Designing a two-helix minibinder against the putative acetyltransferase FG08082

The target is the putative acetyltransferase FG08082 from leotiomyceta; the sequence shown may be one domain of it. All structures and all verdicts on binding below are computed predictions; none has been measured at the bench.

Target sequence: MINITKPQNWTRGDYLVSTDPALLQVDAINAALSSDMVWWAGDLPADALWDALRSSICFGLYRKRSSEMNGTGPTVEYKIEEWEQVGLVRMITDGVTFGYLTDVYILPEHQGGGRGRWMLQILNEALQGWPHLRRVMLLTTDKMHLFGKNLGMKDYREFDGMKGVSIAMVEGPGAQH
Starting binder, 73 residues: DEEELRALRAEYAGLEARDDALDERLAEMGKSGKATKAEKKAVQQQIHATNVAIARVGIQIWELAEKIRRERH

In silico complex, binder last:
Amino acid sequence: MINITKPQNWTRGDYLVSTDPALLQVDAINAALSSDMVWWAGDLPADALWDALRSSICFGLYRKRSSEMNGTGPTVEYKIEEWEQVGLVRMITDGVTFGYLTDVYILPEHQGGGRGRWMLQILNEALQGWPHLRRVMLLTTDKMHLFGKNLGMKDYREFDGMKGVSIAMVEGPGAQH
Amino acid sequence: DEEELRALRAEYAGLEARDDALDERLAEMGKSGKATKAEKKAVQQQIHATNVAIARVGIQIWELAEKIRRERH
């Protein structure tokens, strides 16, 4: 919930990255979470998904719905009916010391052109303003180099202070296999 | 060991370049509108395979670099 009263926006071509929760599109996010891109998770009841989104910092990726020319820039109001949500980076955080990245996706028809890297570069710049941030973590299969190049992430065992440290996990009722 | 580490780092850089090229190819296919869904999926599968290879080589680099560091103290 960092700076929730003043959303931030970035534009590149017909694409918008925004932290404005008013632009989040629950049905689009749920469709992505139940898709082949996220094989181990299913959709959530809409109110449960909203609870999760509101408890997170969300960087939404949006594509201009066709034919309408609208102004862009930091002061322009972006309207949900004019922008289709096509991606997300969600960070669960206390706003001070820790972040957990999850629900990171771009819909297949919008992949390419460095948009994933762009979203992560935006996140990296924002995190530089957190003087007490201890670590940011995630689970990934095949995207480590993307997070490494753009956020400085690597396997936890590669950090000097992590000798002898284990990561522990338990699966909750919502886990899928 | 030092020479092997340099070779692994060169392989890693080559895979990163391939990943960038495939990402750009996917963007170009979207702009042109001529690519089929199957053709786009094939490129996405190549990206996936490239990313898996990057992850594998990255682990090899870490293991070898750690071995060299221990031998130096």
């Amino acid at each position: 919930m960092i700076n929730i009263t003043k959303p931030q926006n970035w534009t590149r071509g017909d694409y918008l990255v925004s932290t404005d929760p008013a632009l989040l599109q629950v049905d689009a996010i749920n469709a992505a979470l139940s898709s082949d891109m996220v094989w181990w998770a299913g959709d959530l009841p809409a109110d449960a998904l909203w609870d999760a989104l509101r408890s997170s910092i969300c960087f939404g990726l949006y594509r201009k719905r066709s034919s309408e020319m609208n102004g862009t820039g930091p002061t322009v109001e972006y309207k949900i009916e004019e922008w289709e949500q096509v991606g997300l980076v969600r960070m669960i955080t206390d706003g001070v010391t820790f972040g957990y990245l999850t629900d990171v996706y771009i819909l297949p028809e919008h992949q390419g052109g460095g948009r994933g890297r762009w979203m992560l570069q935006i996140l990296n710049e924002a995190l530089q303003g957190w003087p007490h941030l201890r670590r940011v973590m995630l689970l990934t299969t095949d995207k480590m180099h993307l997070f490494g190049k753009n956020l400085g992430m690597k396997d936890y065992r590669e950090f000097d202070g992590m000798k002898g440290v284990s990561i522990a996990m338990v699966e909750g009722p919502g886990a899928q296999h | 060991d030092e020479e092997e580490l340099r070779a692994l780092r060169a392989e890693y850089a080559g895979l990163e370049a391939r990943d960038d090229a495939l990402d750009e190819r996917l963007a170009e296919m979207g702009k042109s509108g001529k690519a089929t869904k199957a053709e786009k999926k094939a490129v996405q599968q190549q990206i996936h395979a490239t990313n898996v290879a990057i992850a594998r080589v990255g682990i090899q680099i870490w293991e070898l670099a750690e071995k060299i560091r221990r031998e130096r103290h």

The target site combines helices and loops. Its helices contribute R117, H145, L146, K149, R157 and E158; its loops contribute Q111, the glycines G112, G113 and G114, then T141, D142, K143 and D155. It therefore offers both charges, a small greasy spot at L146 and a glycine stretch with exposed backbone. The binder is a pair of helices, called helix 1 and helix 2. The model cannot place the starting design on the target with confidence, and this design is the first running best.

1. What's the likely effect of V52N, a mutation in the binder's helix 2? Likely a loss in binding. It trades a greasy, branched side chain for a polar amide. Neither V52 nor N52 has a dependable predicted position against the target, so the contacts cannot explain the loss. The starting design remains the running best.

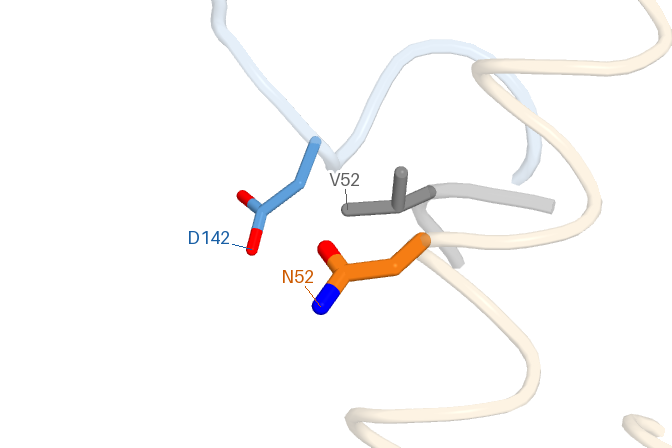
Close-up of V52N, with the old side chain in gray, the new one in orange and target residue D142 in blue. The close-ups each come from a single predicted structure, whose polar contacts are dashed; the text goes by what most predictions agree on, which may be fewer bonds.

2. Does the Q44N variant show enhanced affinity over the running best? No, diminished, by prediction. Q44 sits near the start of the binder's helix 2, and asparagine keeps its amide on a side chain one carbon shorter. Shorter reach could matter, but with neither version reliably placed, no contact supports that reading. The starting design stays.

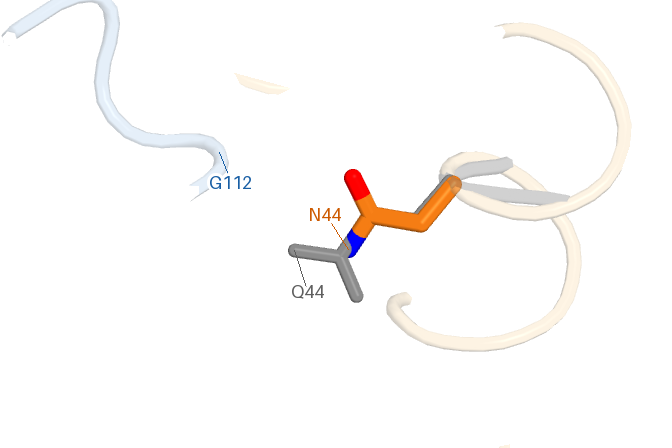
Close-up of Q44N, with the old binder laid onto the new pose and target residue G112 drawn.

3. Would swapping the running best for the D23L/N51A variant improve our hit against the target? No, a predicted setback. D23L replaces an acid on helix 1 with a greasy side chain, and N51A removes an amide from helix 2. Both mutations discard polar groups, but the pose is uncertain before and after, and the pair cannot be separated. The starting design is kept again.

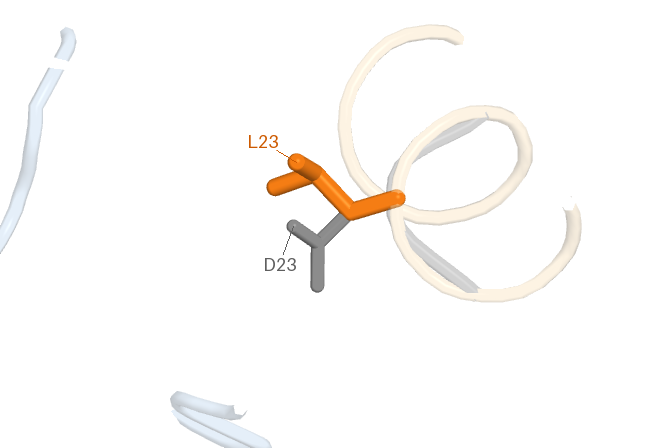
Close-up of D23L, with the old binder laid onto the new pose and no target residue near enough to be drawn.

4. Is the W62L variant worse at binding the target than the running best? No, it is predicted to be better. Position 62 lies in the second half of helix 2. W62 has no trustworthy placement, whereas L62 rests against the target's D155 and E158. A plausible inference is that the smaller aliphatic side chain fits here more easily than the bulky indole. W62L becomes the running best, and every later variant carries it unless position 62 itself is changed.

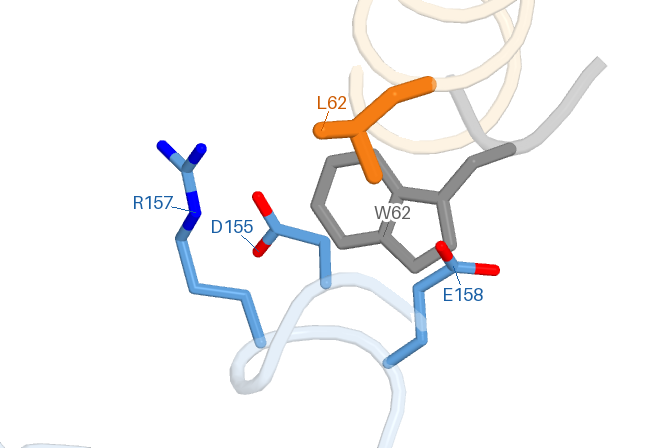
Close-up of W62L, with target residues D155, R157 and E158 drawn.

5. What's the likely effect of A27V/V52E? Likely a large loss in binding. In the running best, A27 on helix 1 lightly touches the target's G112 and G113, while V52 on helix 2 grazes D142. In the variant, neither new side chain is placed with confidence. E52 would bring a negative charge towards the acid D142, a likely handicap, but the added bulk of V27 could also contribute. The variant is dropped.

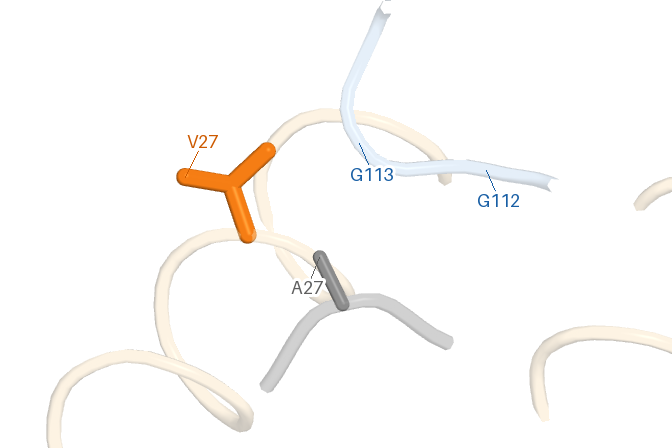
Close-up of A27V, with target residues G112 and G113 drawn.

6. Does the L62V variant show enhanced affinity over the running best? No, comparable, as far as the model can tell. V62 on helix 2 keeps the same neighbours as L62, the target's D155 and E158. Both side chains are compact and aliphatic, which probably explains why the exchange costs so little. With no gain to justify a change, L62 stays.

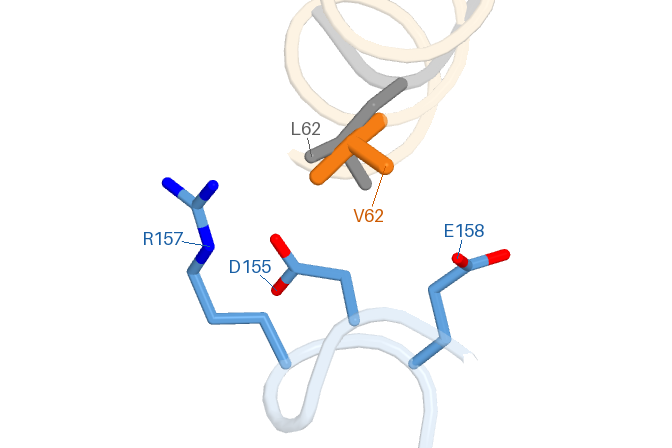
Close-up of L62V, with target residues D155, R157 and E158 drawn.

7. Would swapping the running best for the E16M variant improve our hit against the target? No, a predicted setback. E16 on helix 1 only skims the target's H145 and K149, and M16 packs against both more fully. Elsewhere, however, the binder loses three hydrogen bonds: D19 to H145, H48 to D142, and one between the backbones of D23 and G113. The extra greasy contact probably does not repay those polar losses. E16 is retained.

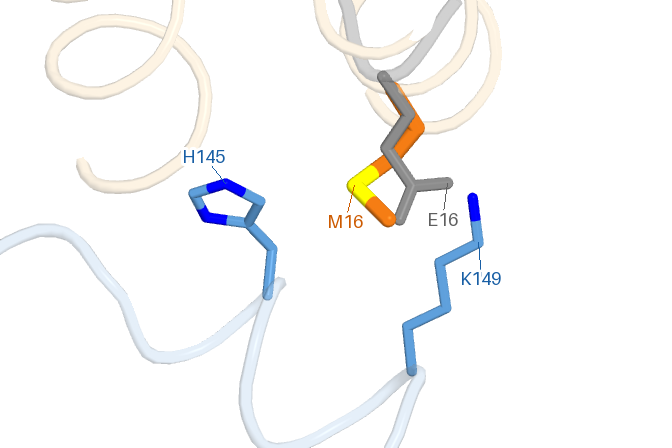
Close-up of E16M, with target residues H145 and K149 drawn.

8. Is the A55T variant worse at binding the target than the running best? Yes, it is predicted to be worse. A55 on helix 2 sits snugly against the target's D142, and T55 has no reliable placement. Threonine is larger than alanine, so crowding at this close contact is a reasonable inference. A55 is kept.

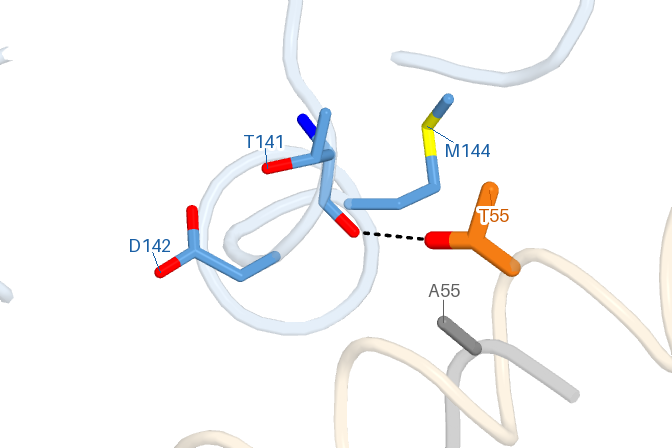
Close-up of A55T, with target residues T141, D142 and M144 drawn.

9. What's the likely effect of Q44T/V52Y? Likely a large loss in binding. In the running best, the side chain of Q44 hydrogen-bonds to the backbone of the target's P108, and V52 grazes D142; both residues are on helix 2. The variant has no confident placement for either replacement. T44 is shorter and lacks the amide, while Y52 is much bulkier, so either could hurt, and the result does not say which does. The running best is unchanged.

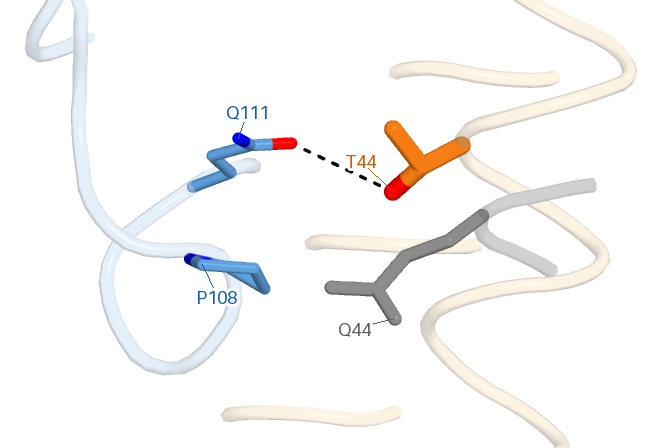
Close-up of Q44T, with target residues P108 and Q111 drawn.

10. Does the H48D/V52I variant show enhanced affinity over the running best? No, greatly diminished, by prediction. H48 on helix 2 hydrogen-bonds to the target's D142, which V52 also touches lightly. Neither D48 nor I52 is dependably placed. Setting an acid near D142 invites repulsion, yet V52I changes at the same time, so the blame cannot be assigned. Both original residues remain.

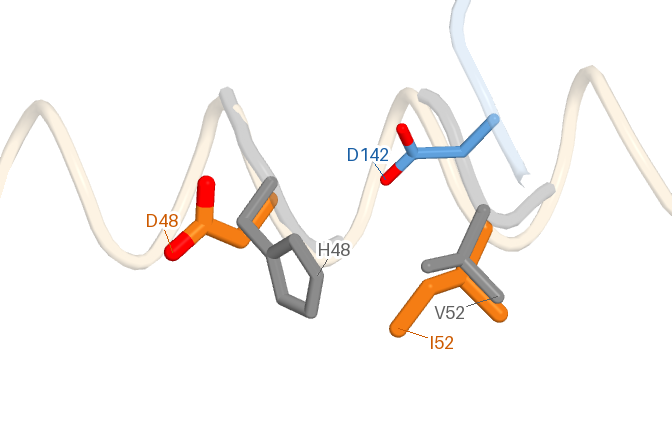
Close-up of H48D/V52I, with the variant laid onto the earlier design's pose and target residue D142 drawn.

11. Would swapping the running best for the D23V variant improve our hit against the target? No, a large predicted setback. D23 on helix 1 is busy: it packs on the target's G112, pairs backbone to backbone with G113, reaches the backbone of G113 and G114 with its side chain, and forms a salt bridge with R117. V23 has no confident placement. Valine has neither charge nor a polar side-chain group, so it cannot replace those side-chain bonds. D23 stays.

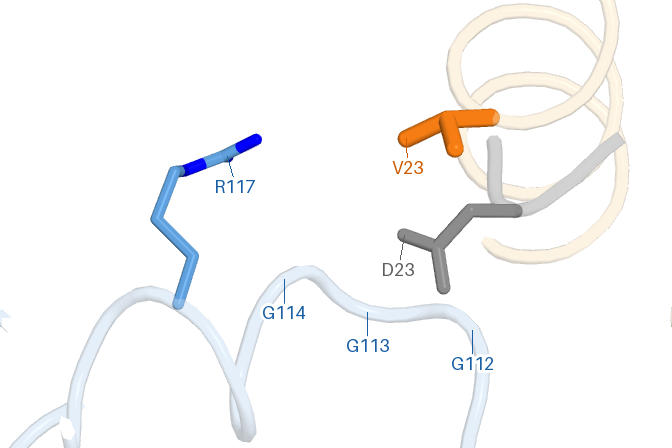
Close-up of D23V, with target residues G112, G113, G114 and R117 drawn.

12. Is the D23T variant worse at binding the target than the running best? Yes, it is predicted to be far worse. The starting contacts are those just described for D23, from the glycine loop to R117. Threonine keeps a polar hydroxyl, but T23 is not confidently placed either. The inference is that polarity alone is not enough here and that the negative charge matters. D23 is retained.

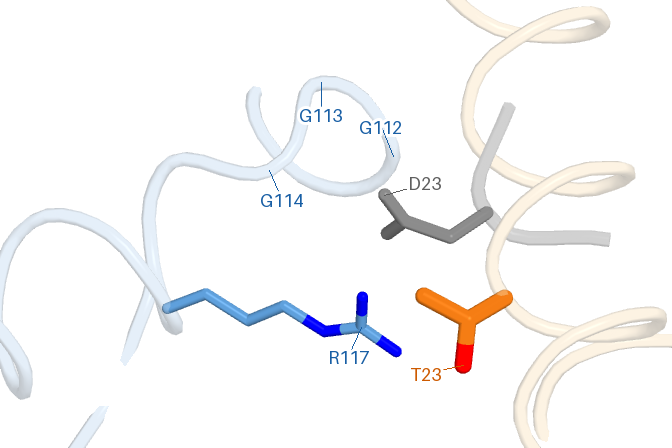
Close-up of D23T, with target residues G112, G113, G114 and R117 drawn.

13. What's the likely effect of D19Y? Likely a gain in binding. D19 on helix 1 makes a hydrogen bond to the target's H145; Y19 gives that up and packs on H145 and L146 instead. The broad aromatic ring probably suits this histidine and leucine pair better than a small acid. Nearby, A27 now packs on G112, and N51 shifts its packing from H145 to K143. The running best now carries W62L/D19Y.

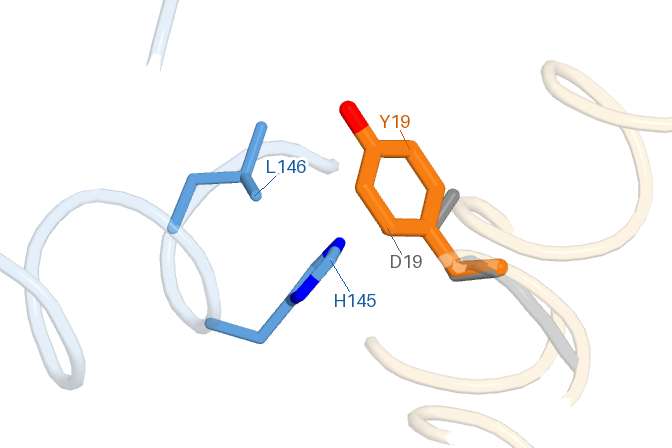
Close-up of D19Y, with target residues H145 and L146 drawn.

14. Does the Y19F/R69K variant show enhanced affinity over the running best? No, diminished, by prediction. F19 on helix 1 still packs on the target's H145 and L146, but lacks tyrosine's hydroxyl. On helix 2, R69 sits near the target's K163, an unfavourable pairing of like charges, and K69 has no steady contact. The missing hydroxyl may matter, but the paired mutations leave that unproven. Y19 and R69 stay.

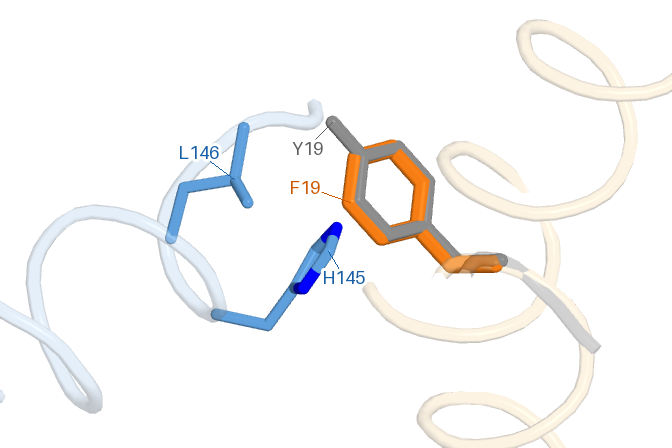
Close-up of Y19F, with target residues H145 and L146 drawn.

15. Would swapping the running best for the Y19L variant improve our hit against the target? No, a large predicted setback. Y19 packs on the target's H145 and L146, while L19 has no dependable placement. Leucine is greasy but not aromatic, so greasiness alone seems insufficient at this position on helix 1. Y19 is kept.

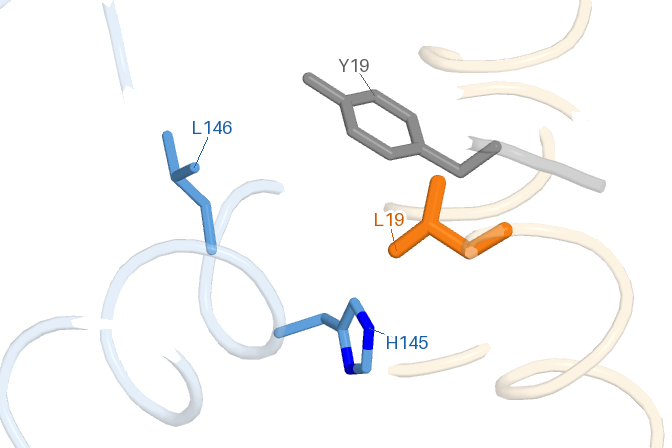
Close-up of Y19L, with target residues H145 and L146 drawn.

16. Is the A27G/H48D variant worse at binding the target than the running best? No, it is predicted to be better. The contacts do not explain why. G27 on helix 1 touches the target's G112 and G113 only lightly, where A27 packed on G112. On helix 2, D48 loses the hydrogen bond H48 made to D142, and Q44 loses its bond to the backbone of P108. Neither mutation can claim the gain alone. The running best now carries W62L/D19Y/A27G/H48D.

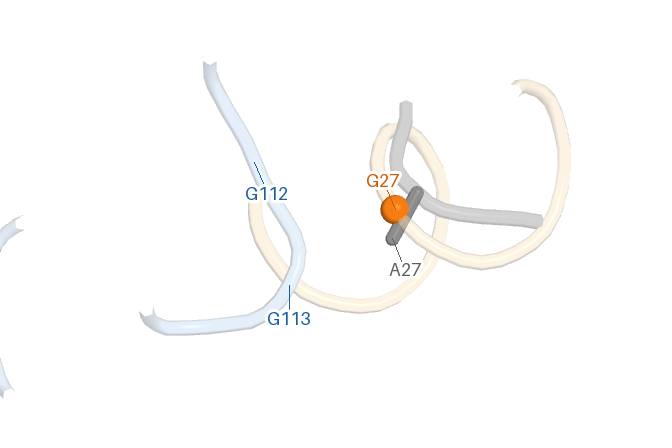
Close-up of A27G, with target residues G112 and G113 drawn.

17. What's the likely effect of L26H? Likely a loss in binding. L26 on helix 1 packs on the target's Q111 and G112. H26 still packs on Q111 and adds a side-chain hydrogen bond to its backbone, but the packing on G112 goes, as does the hydrogen bond from Q44 to Q111. One new polar contact probably does not make up for both. L26 stays.

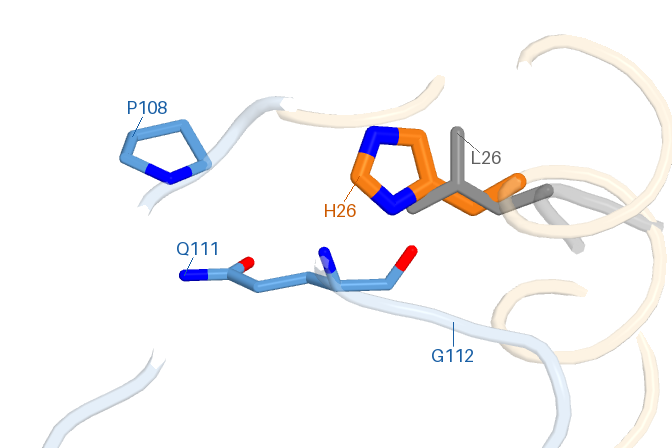
Close-up of L26H, with target residues P108, Q111 and G112 drawn.

The overall best is therefore the W62L/D19Y/A27G/H48D variant, predicted to bind far better than the starting design and placed with confidence.

Final binder: DEEELRALRAEYAGLEARYDALDERLGEMGKSGKATKAEKKAVQQQIDATNVAIARVGIQILELAEKIRRERH

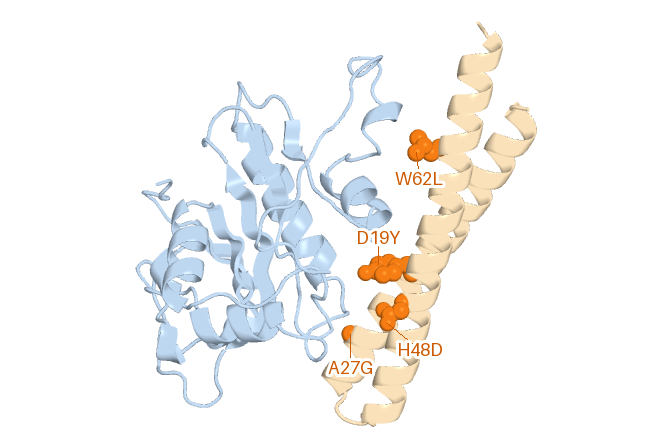
The whole final complex, with the target in pale blue, the binder in pale orange and the side chains that differ from the start as orange spheres.

What does this target want from a binder? The predictions favor an acid at position 23, facing the glycine loop: valine and threonine each fail badly there alone. They favor tyrosine at 19 against H145 and L146, with aspartate weaker and leucine much worse; phenylalanine is less certain, having been tried only alongside R69K. A compact aliphatic residue suits 62, beside D155 and E158, where leucine and valine are equivalent. Leucine at 26 and small alanine at 55 are also favored over the replacements tried.

In the final model, Y12 and I54 add packing on H145, D20 forms a salt bridge with K149, Q44 hydrogen-bonds to Q111, and N51 packs on D142 and K143 while hydrogen-bonding to H145. These are sensible contacts to preserve, though Y12, D20 and I54 were never varied.

Avoid giving up polar contacts for one greasy patch, as E16M does. Be wary of changing V52: every variant that does so is predicted to lose, though most carry a second mutation. H48D remains ambiguous, losing beside V52I and gaining beside A27G, so neither it nor A27G makes a rule by itself.